# Fitting an antibody Fv to the basic face of UPF0235 protein Mia14_0446

This site on UPF0235 protein Mia14_0446 poses a problem of mixed chemistry. Its strands expose leucine, valine and isoleucine among lysines and an arginine, beside a serine-rich loop. A binder has to cover the nonpolar surface while accommodating flexible positive charges, which are costly to take out of water without a partner.

All structures and binding outcomes here are predictions from a computer model, not measurements.

Target sequence: MKILVSVIPNSRKSEVIKISDSSFKVKVDAPPVEGKANSRLITILSDYFNVPKSSITIVKGSLSKRKVIEIDDNILNK

Starting Fv: VH: QVQLQESGPGLVKPSQTLSLTCSFSGFSMDSDDFEMGWIRQPSGKGLEWLAHIDYDDDKHYNPSLKSRLTISKDTSKNQVSLKITSVTAADTAVYFCAHIGQIGLAIDYWGQGTLVTVSS VL: DIQMTQSTSSLSASVGDRVTITCRASQSVYFFLNWYQQKPGKAVKLLIYYVSRLHSGVPSRFSGSGSGTDYTLTISSLQQEDFATYFCQQEDNDIITFGQGTKLEIK

Structure prediction before any mutation:
């Protein structure tokens, strides 16, 4: 499963805002430096989707606020 | 209603700095999805992205032109500006300001464009 | 940077034809692929974003498809107002590049 994520870094607290079934705005409570925002994003999404962090991959936009995230379908137990 | 209007000098001499300003309405510069940029098109040629700037003042430039470009925004005037230093005839083009959407940086609204000619 | 190639610079077609315009990326763009229409003397218009999503007000005869490096814009039944130049565009880590354009002309 692939989702679009728009990241707002340096937020006071984390928040996942669902725009559609495949599009999310995520407020990240970490600075956009040295991969901190990306690591925190994976943790936030892991908790939101109730999946392991290892099932979540940033496949595009690792250096951008606009990201494509892949969540491993074999783990999602639909 | 989204409206974008470019303002530029029309004619610029070689080696000078080209300054462009975009005035807009119908969206907020303070919104966390605010993104605007500049694209140009030489006569009879394709589209070339120059720069874009977001609500958080993050700035991104075309790598081939980065040393000559400066994008900025002015919240008190509701304007986005672009400067291009050391212009040559190769900088003669129609310049568009643009509103940029969040998905794949799709350019969902374009200004009408303003022609800038670099001539002796 | 990702290069976008529209191998066909011009196409000739008649009203009512089905037209397909192609765009190839030098590497995968992961669905960050958009299409634009430009007519002489008119503002550029977004047609399709995210490969296949129609922008507001775009007629349903326009559709987009593709994945990986290969993408297409299709006009199912060409209308008089569709004669224009069409550009593909991608974004990767805030770097935007366009294809060279495909001019659609009256046969």
């Amino acid at each position: 499963m692939k989702i679009l994520v728009s990241v707002i870094p340096n937020s006071r607290k984390s928040e996942v805002i669902k725009i559609s079934d495949s599009s999310f705005k995520v407020k990240v409570d970490a600075p956009p430096v040295e991969g901190k925002a990306n690591s925190r994003l994976i943790t936030i999404l892991s908790d939101y989707f109730n999946v392991p962090k290892s099932s979540i991959t940033i496949v595009k936009g690792s250096l951008s606020k606009r990201k494509v995230i892949e969540i491993d379908d074999n783990i999602l137990n639909k | 209603q989204v409206q974008l209007q470019e303002s530029g000098p029309g004619l610029v001499k070689p080696s000078q700095t080209l300054s462009l300003t975009c005035s807009f309405s119908g969206f907020s510069m303070d919104s966390d999805d605010f993104e605007m940029g500049w694209i140009r098109q030489p006569s009879g040629k394709g589209l070339e992205w120059l720069a874009h700037i977001d609500y958080d003042d993050d700035k991104h430039y075309n790598p081939s032109l980065k040393s000559r470009l400066t994008i900025s925004k002015d919240t008190s005037k509701n304007q986005v500006s672009l400067k291009i230093t050391s212009v040559t005839a190769a900088d003669t083009a129609v310049y568009f300001c643009a509103h940029i959407g969040q998905i794949g940086l799709a350019i969902d609204y374009w200004g009408q464009g303003t022609l800038v000619t670099v001539s002796s | 940077d990702i290069q976008m190639t529209q191998s066909t610079s011009s196409l000739s077609a008649s009203v009512g034809d089905r037209v397909t315009i192609t765009c190839r990326a030098s590497q995968s763009v992961y669905f960050f692929l958009n299409w634009y229409q430009q007519k002489p003397g008119k503002a550029v218009k977004l047609l399709i974003y995210y490969v296949s999503r129609l922008h507001s007000g775009v007629p349903s005869r326009f559709s987009g498809s593709g994945s990986g490096t290969d993408y297409t814009l299709t006009i199912s039944s060409l209308q008089q107002e569709d004669f224009a130049t069409y550009f593909c565009q991608q974004e990767d880590n805030d770097i935007i590049t366009f294809g060279q354009g495909t001019k659609l002309e009256i046969k």

Numbering is sequential along each chain and follows no antibody scheme. Binder residues are marked heavy or light, and each design is built from the current lead and compared with it.

## The heavy chain around target K65 and R66

Design 1 makes heavy Y55E and heavy D58E. With the starting Fv as the point of comparison, the predicted binding outcome is a large loss. At the start, heavy Y55 only grazes target I8, P9 and K65, while heavy D58 forms a salt bridge with target K65. The model cannot place the variant reliably, so its contacts are unknown. Heavy D54 and D56 already pair with the same lysine, and more acid with a longer reach may overcrowd CDR-H2.

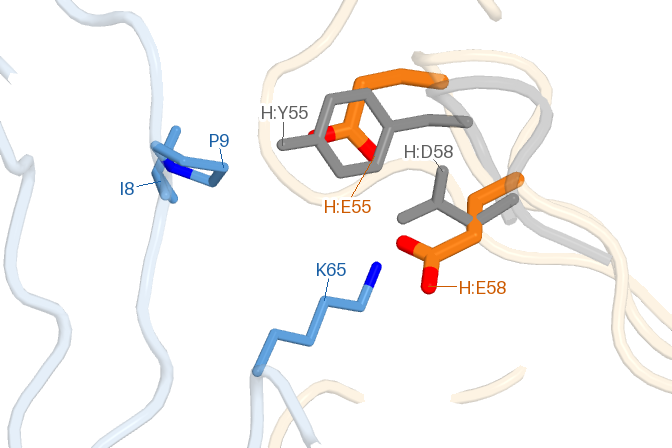
Heavy Y55E and D58E near target I8, P9 and K65, with old side chains in gray, new ones in orange and target residues in blue. Dashes in these pictures mark polar contacts in a single prediction; the text counts only contacts that most of the models share.

Design 2 pairs heavy E35W with heavy L105P, and the model says this strengthens the interface. Heavy position 35 trades a salt bridge with target R66 for packing against target K65 and R66, plausibly because an indole lies well along long basic side chains. Heavy P105 scarcely reaches target R66, where the leucine rested. Elsewhere, light F31 gains packing on target L4, and light D92 on target K60. Neither substitution can be credited alone, and both carry forward in the current lead.

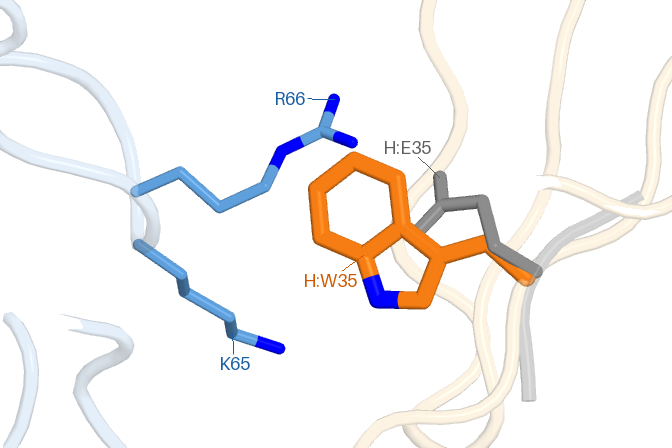
Heavy E35W beside target K65 and R66.

## The center of the site, from target S64 to L4

Design 3 swaps in light E91V and light D94Y, which is expected to leave a far weaker binder. In the lead, light E91 makes a backbone hydrogen bond with target K60, and light D94 hydrogen-bonds to target S64. No dependable pose emerges for the variant. Removing acids from CDR-L3 beside so basic a surface is a plausible cause.

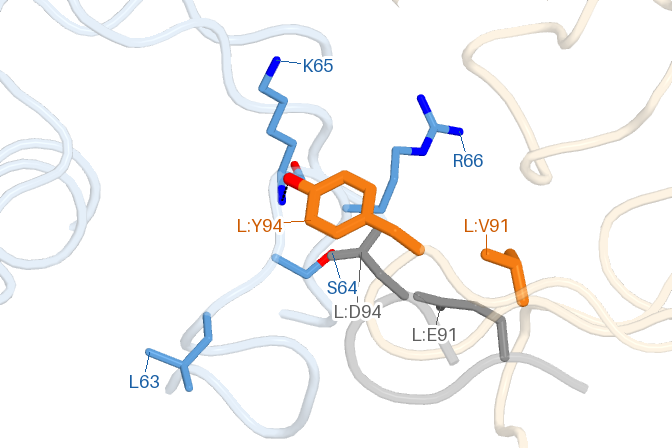
Light D94Y and E91V with target L63, S64, K65 and R66.

Design 4 combines the reversion heavy W35E with light F32L, and computed binding is about the same. Heavy E35 recovers its salt bridge with target R66 in place of the tryptophan's packing. Light L32 keeps the phenylalanine's contacts with target L4 and V68 but drops those with K60 and R66, while heavy Y55 settles against target I8. Both substitutions may be tolerated, or their effects may cancel. The lead is unchanged.

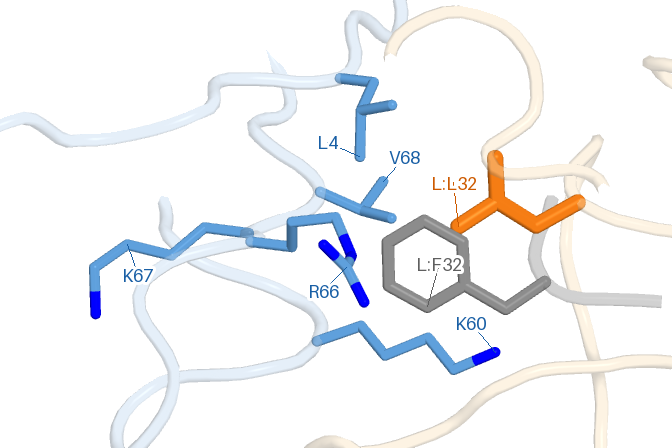
Light F32L among target L4, K60, R66 and V68.

For design 5, with heavy G101R and heavy G104P, the predicted strength of binding grows. The original CDR-H3 glycines only brush target R66. Heavy R101 finds no lasting partner on the target, but heavy P104 packs against target L4, and heavy I103 now reaches target S6. Some light-chain packing is lost, including that of light F31 on target L4. Replacing glycines may stiffen the loop while proline covers nonpolar surface, though the substitutions are not tested separately. This design becomes the current lead.

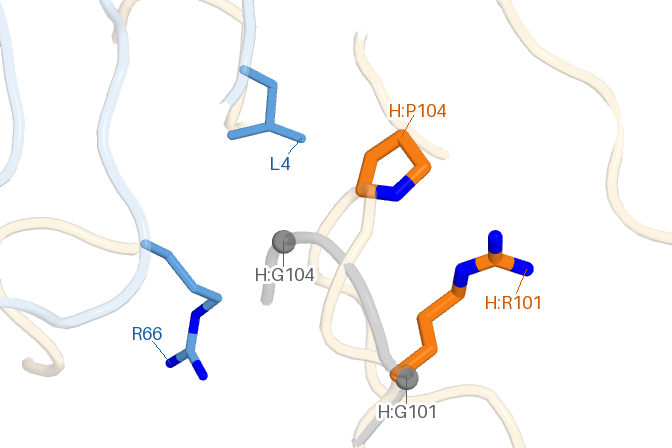
Heavy G104P and G101R with target L4 and R66.

## The acidic side chains and their neighbors

Design 6 carries light E91Y and light D94E, and its modelled binding outcome against the current lead is a loss. Light E91 in this lead has a salt bridge with target R66 as well as its backbone bond to target K60. Tyrosine exchanges these for packing on target R66 and a hydrogen bond to S64. Light E94 keeps the aspartate's links to target S64 and R66, but neighboring light N93 loses its hold on target G61 and S62. The larger side chains may push CDR-L3 out of register with the target loop.

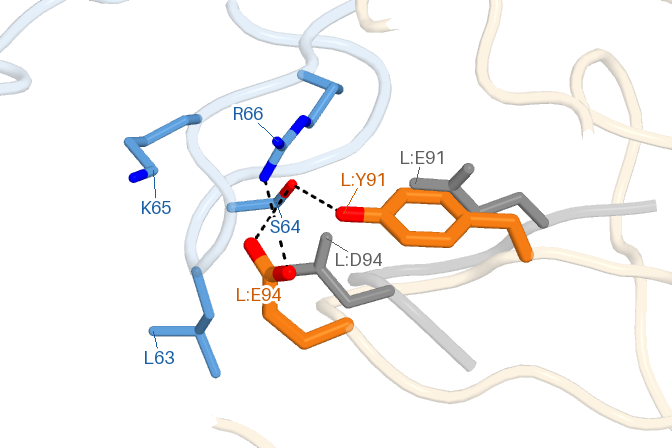
Light D94E and E91Y beside target L63, S64, K65 and R66.

Design 7 introduces heavy D58Y and light F32Y, which the model says weaken the interface. Heavy position 58 gives up its salt bridge with target K65 to lie against target P32 and K65. Light Y32 still covers target L4, K60 and V68, and hydrogen-bonds to the backbone of target R66 and K67. These bonds may not repay the cost of taking a hydroxyl out of water, or the missing charge pair may dominate.

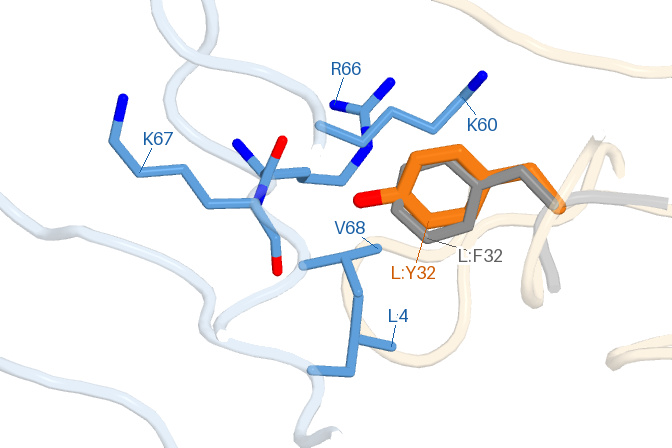
Light F32Y with target L4, K60, R66, K67 and V68.

In design 8, swapping in heavy D54Y and light E91Q is predicted to give a much weaker binder. Heavy Y54 packs along target K65 and R66 and hydrogen-bonds to the arginine, but the aspartate's salt bridge to the lysine is gone. Light Q91 retains the backbone bond to target K60 and loses the salt bridge to R66. Neutral contacts appear to be poor replacements when these acids go together.

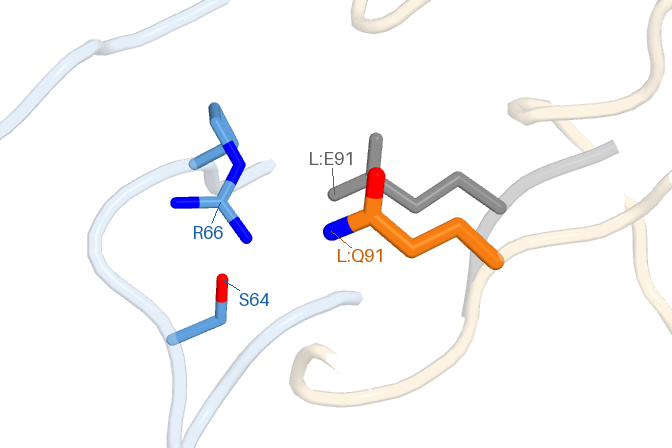
Light E91Q near target S64 and R66.

Design 9 makes heavy D33Y and light S28T, and computed binding is weaker. Heavy D33 has no consistent target contact, whereas the tyrosine packs against target I8. Next door, heavy D32 loses its packing on target I8 and K25 and its salt bridge with K25, so the ring seems to displace its neighbor. Light T28 gives up only the serine's glancing contact with target K60.

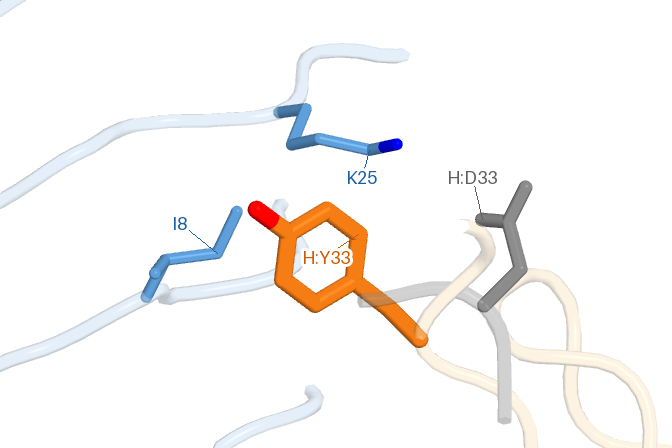
Heavy D33Y beside target I8 and K25.

For design 10, the light R53N and light E91D variant, predicted binding strength shrinks sharply. Light N53 loses a marginal contact with target S22, and light D91 keeps the glutamate's backbone bond to target K60 and salt bridge with R66. Heavy Q102 gains packing on target R66, while heavy D32 loses its packing on target K25. These modest shifts do not explain so large a drop.

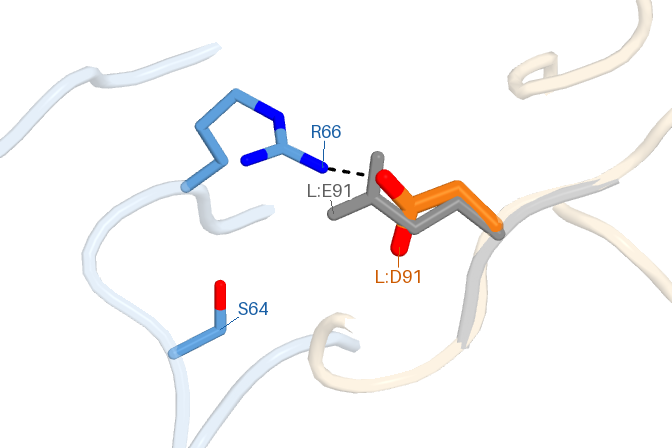
Light E91D with target S64 and R66.

Design 11 joins heavy D33Y to heavy W35D, and the predicted outcome relative to the lead is a wash. Heavy Y33 again takes target I8, and heavy D32 again lets go of target I8 and K25. Heavy D35 replaces the tryptophan's packing with a salt bridge to target R66. Comparison with design 9 suggests that this bridge offsets a cost of the tyrosine, although light S28T is also absent here. Neither substitution is kept.

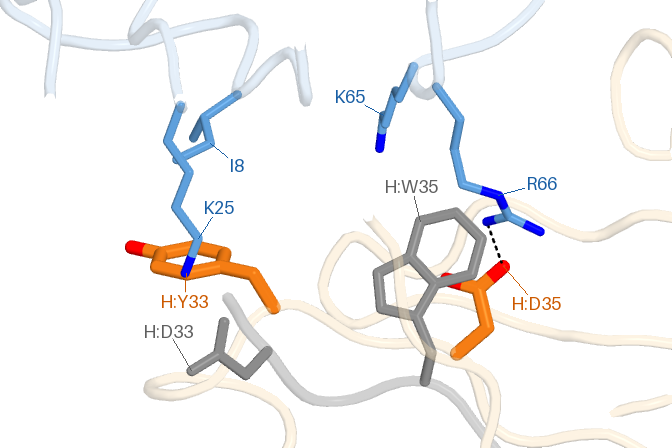
Heavy W35D and D33Y with target I8, K25, K65 and R66.

Design 12 brings in heavy W35M and light D94H, and according to the model the interface weakens. Methionine stays against target R66 but lacks the tryptophan's contact with K65. Light H94 merely rests on target S64, without the aspartate's hydrogen bond to that serine or salt bridge to target R66. Light N93 also releases target G61 and S62, as in design 6, which suggests that light D94 helps seat its neighbor.

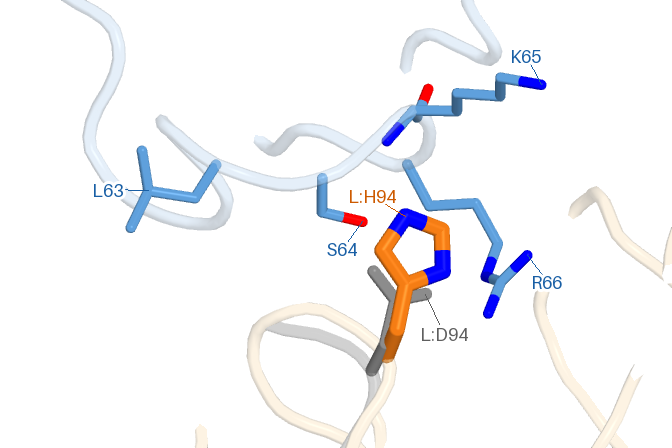
Light D94H beside target L63, S64, K65 and R66.

## The light-chain aromatics and the charged rim

In design 13, swapping in light Y30R and light F31Y is expected to make a stronger binder. Light Y30 lies against target K2, V59 and K60, whereas the arginine only skims the last two. Light position 31 takes over that surface: the phenylalanine touches target K2 and V68, and the tyrosine adds V59 and K60. A single well-placed ring may cover this patch better, though the gain belongs to the pair. Both substitutions enter the current lead.

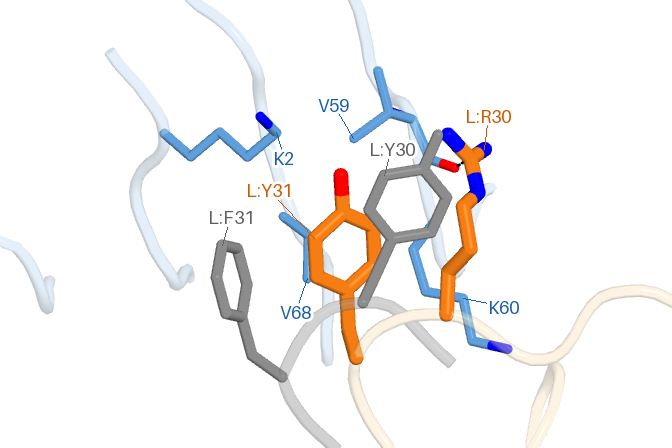
Light F31Y and Y30R with target K2, V59, K60 and V68.

Design 14 makes light R30K and light F32I, for which computed binding is far weaker. Light K30 packs against target K60, while light Y31 loses that contact. Light I32 holds target K60 and V68 but no longer reaches L4 or R66. A side chain branched close to the backbone may fit poorly here, since leucine keeps target L4 in design 4, although on an earlier lead.

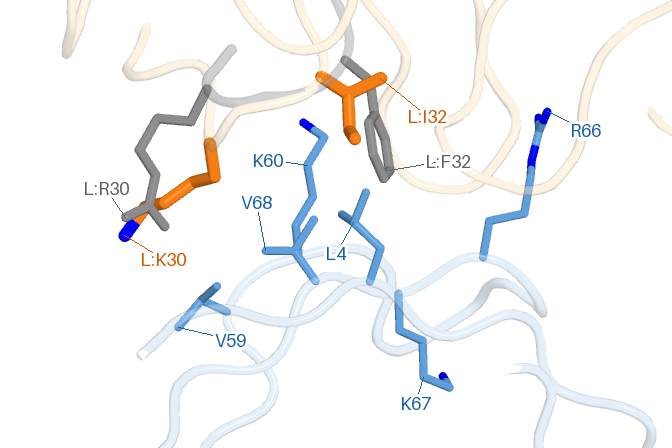
Light F32I and R30K among target L4, V59, K60, R66 and V68.

For design 15, with heavy P105W and light D94Q, modelled binding strength falls steeply. Heavy P105 packs against target R66 in this lead, and so does the tryptophan. Light Q94 offers that arginine a hydrogen bond in place of a salt bridge and loses target S64. Light N93 again slips from target G61 and S62, and light F32 leaves target L4. Lost charge, added bulk or both could be responsible.

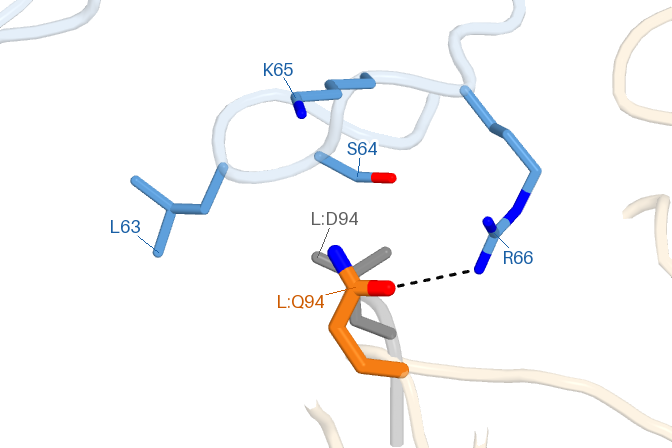
Light D94Q near target L63, S64, K65 and R66.

Design 16 carries heavy D54S and light Y50R, and the predicted outcome against the lead is a large loss. Heavy D54 pairs with target K65 in the lead, and light Y50 covers target L4. The variant's pose is too uncertain to interpret. Removing an acid and putting a positive charge beside a leucine both seem ill suited to this face.

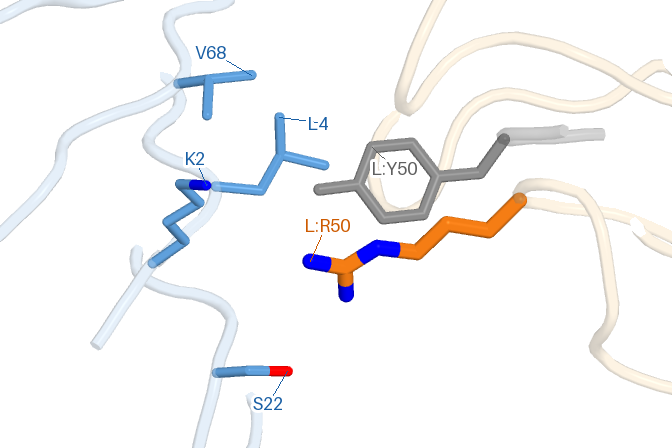
Light Y50R with target K2, L4, S22 and V68.

Design 17 combines light Y31F with light F32D, and the model says the interface weakens greatly. Light F31 retreats from target V59 and K60, keeping K2 and V68. Light D32 forms a salt bridge with target K60 but abandons all of the phenylalanine's packing, and light D92 loses its own bridge to that lysine. The new acid apparently just takes over an existing charge pair while leaving nonpolar surface less well covered.

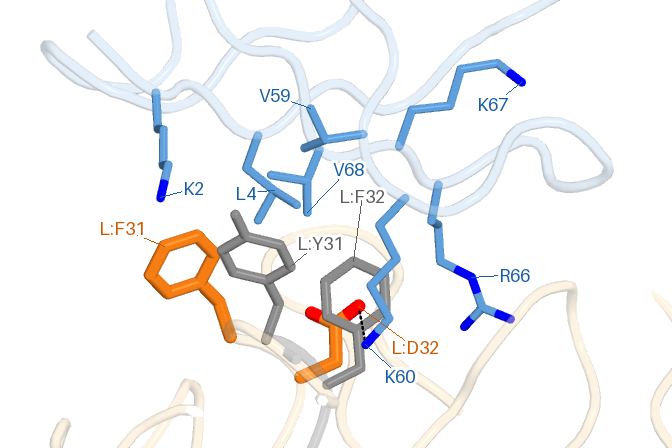
Light Y31F and F32D among target K2, L4, V59, K60, R66 and V68.

Design 18 swaps in heavy D32L and heavy D54Q, which is predicted to leave a far weaker binder. Heavy L32 keeps target I8 but loses the packing and salt bridge with K25. Heavy Q54 reduces the salt bridge with target K65 to a hydrogen bond. Every design that replaces heavy D54 fares much worse, which points to its charge, though each also carries another substitution.

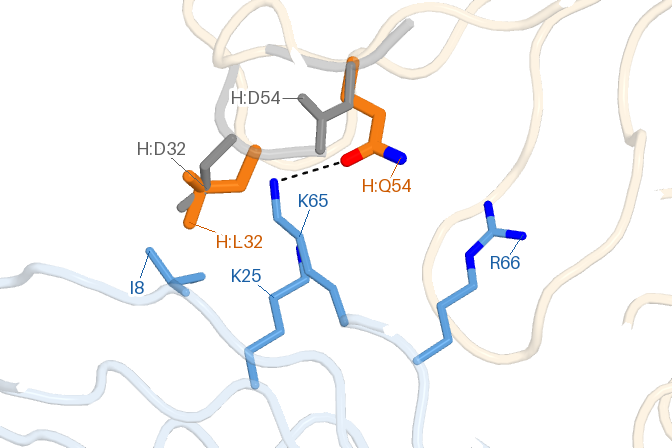
Heavy D32L and D54Q with target I8, K25, K65 and R66.

## The whole interface

The best overall is design 13, which carries heavy E35W, G101R, G104P and L105P with light Y30R and F31Y. Its predicted binding is far better than that of the starting Fv, and the model is confident of its interface.

Final Fv: VH: QVQLQESGPGLVKPSQTLSLTCSFSGFSMDSDDFWMGWIRQPSGKGLEWLAHIDYDDDKHYNPSLKSRLTISKDTSKNQVSLKITSVTAADTAVYFCAHIRQIPPAIDYWGQGTLVTVSS VL: DIQMTQSTSSLSASVGDRVTITCRASQSVRYFLNWYQQKPGKAVKLLIYYVSRLHSGVPSRFSGSGSGTDYTLTISSLQQEDFATYFCQQEDNDIITFGQGTKLEIK

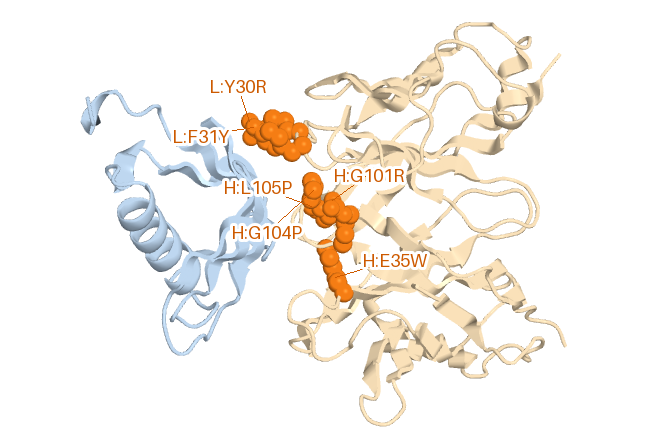
The whole final complex, with the target in pale blue, the binder in pale orange and side chains that differ from the start as orange spheres.

The predictions favor a nonpolar center bordered by acids, with the caution that every position is judged from paired substitutions. In the center, heavy I103 and P104 and light F32 and Y50 cover target L4, while light Y31 spans target K2, V59, K60 and V68. Light position 32 suits phenylalanine and may tolerate leucine, whereas designs with tyrosine, isoleucine or aspartate there lose ground.

Around that center, the model favors aspartates: heavy D32 for target K25, heavy D54, D56 and D58 for target K65, light D92 for target K60, and light D94 for target S64 and R66. Light N93 supplies an amide for the backbone of target S62 and L63. Light E91 is best left as glutamate, since every design replacing it does worse, even though its salt bridge comes and goes. Target R66 also receives packing from heavy W35 and P105 and a hydrogen bond from heavy Q102, and heavy position 35 appears to accept an acid as well as tryptophan.

The predictions argue against neutralizing the bordering acids, changing their length or trading central packing for charge. They also caution against any new contact that comes at the expense of a neighbor's salt bridge or its hold on the target loop.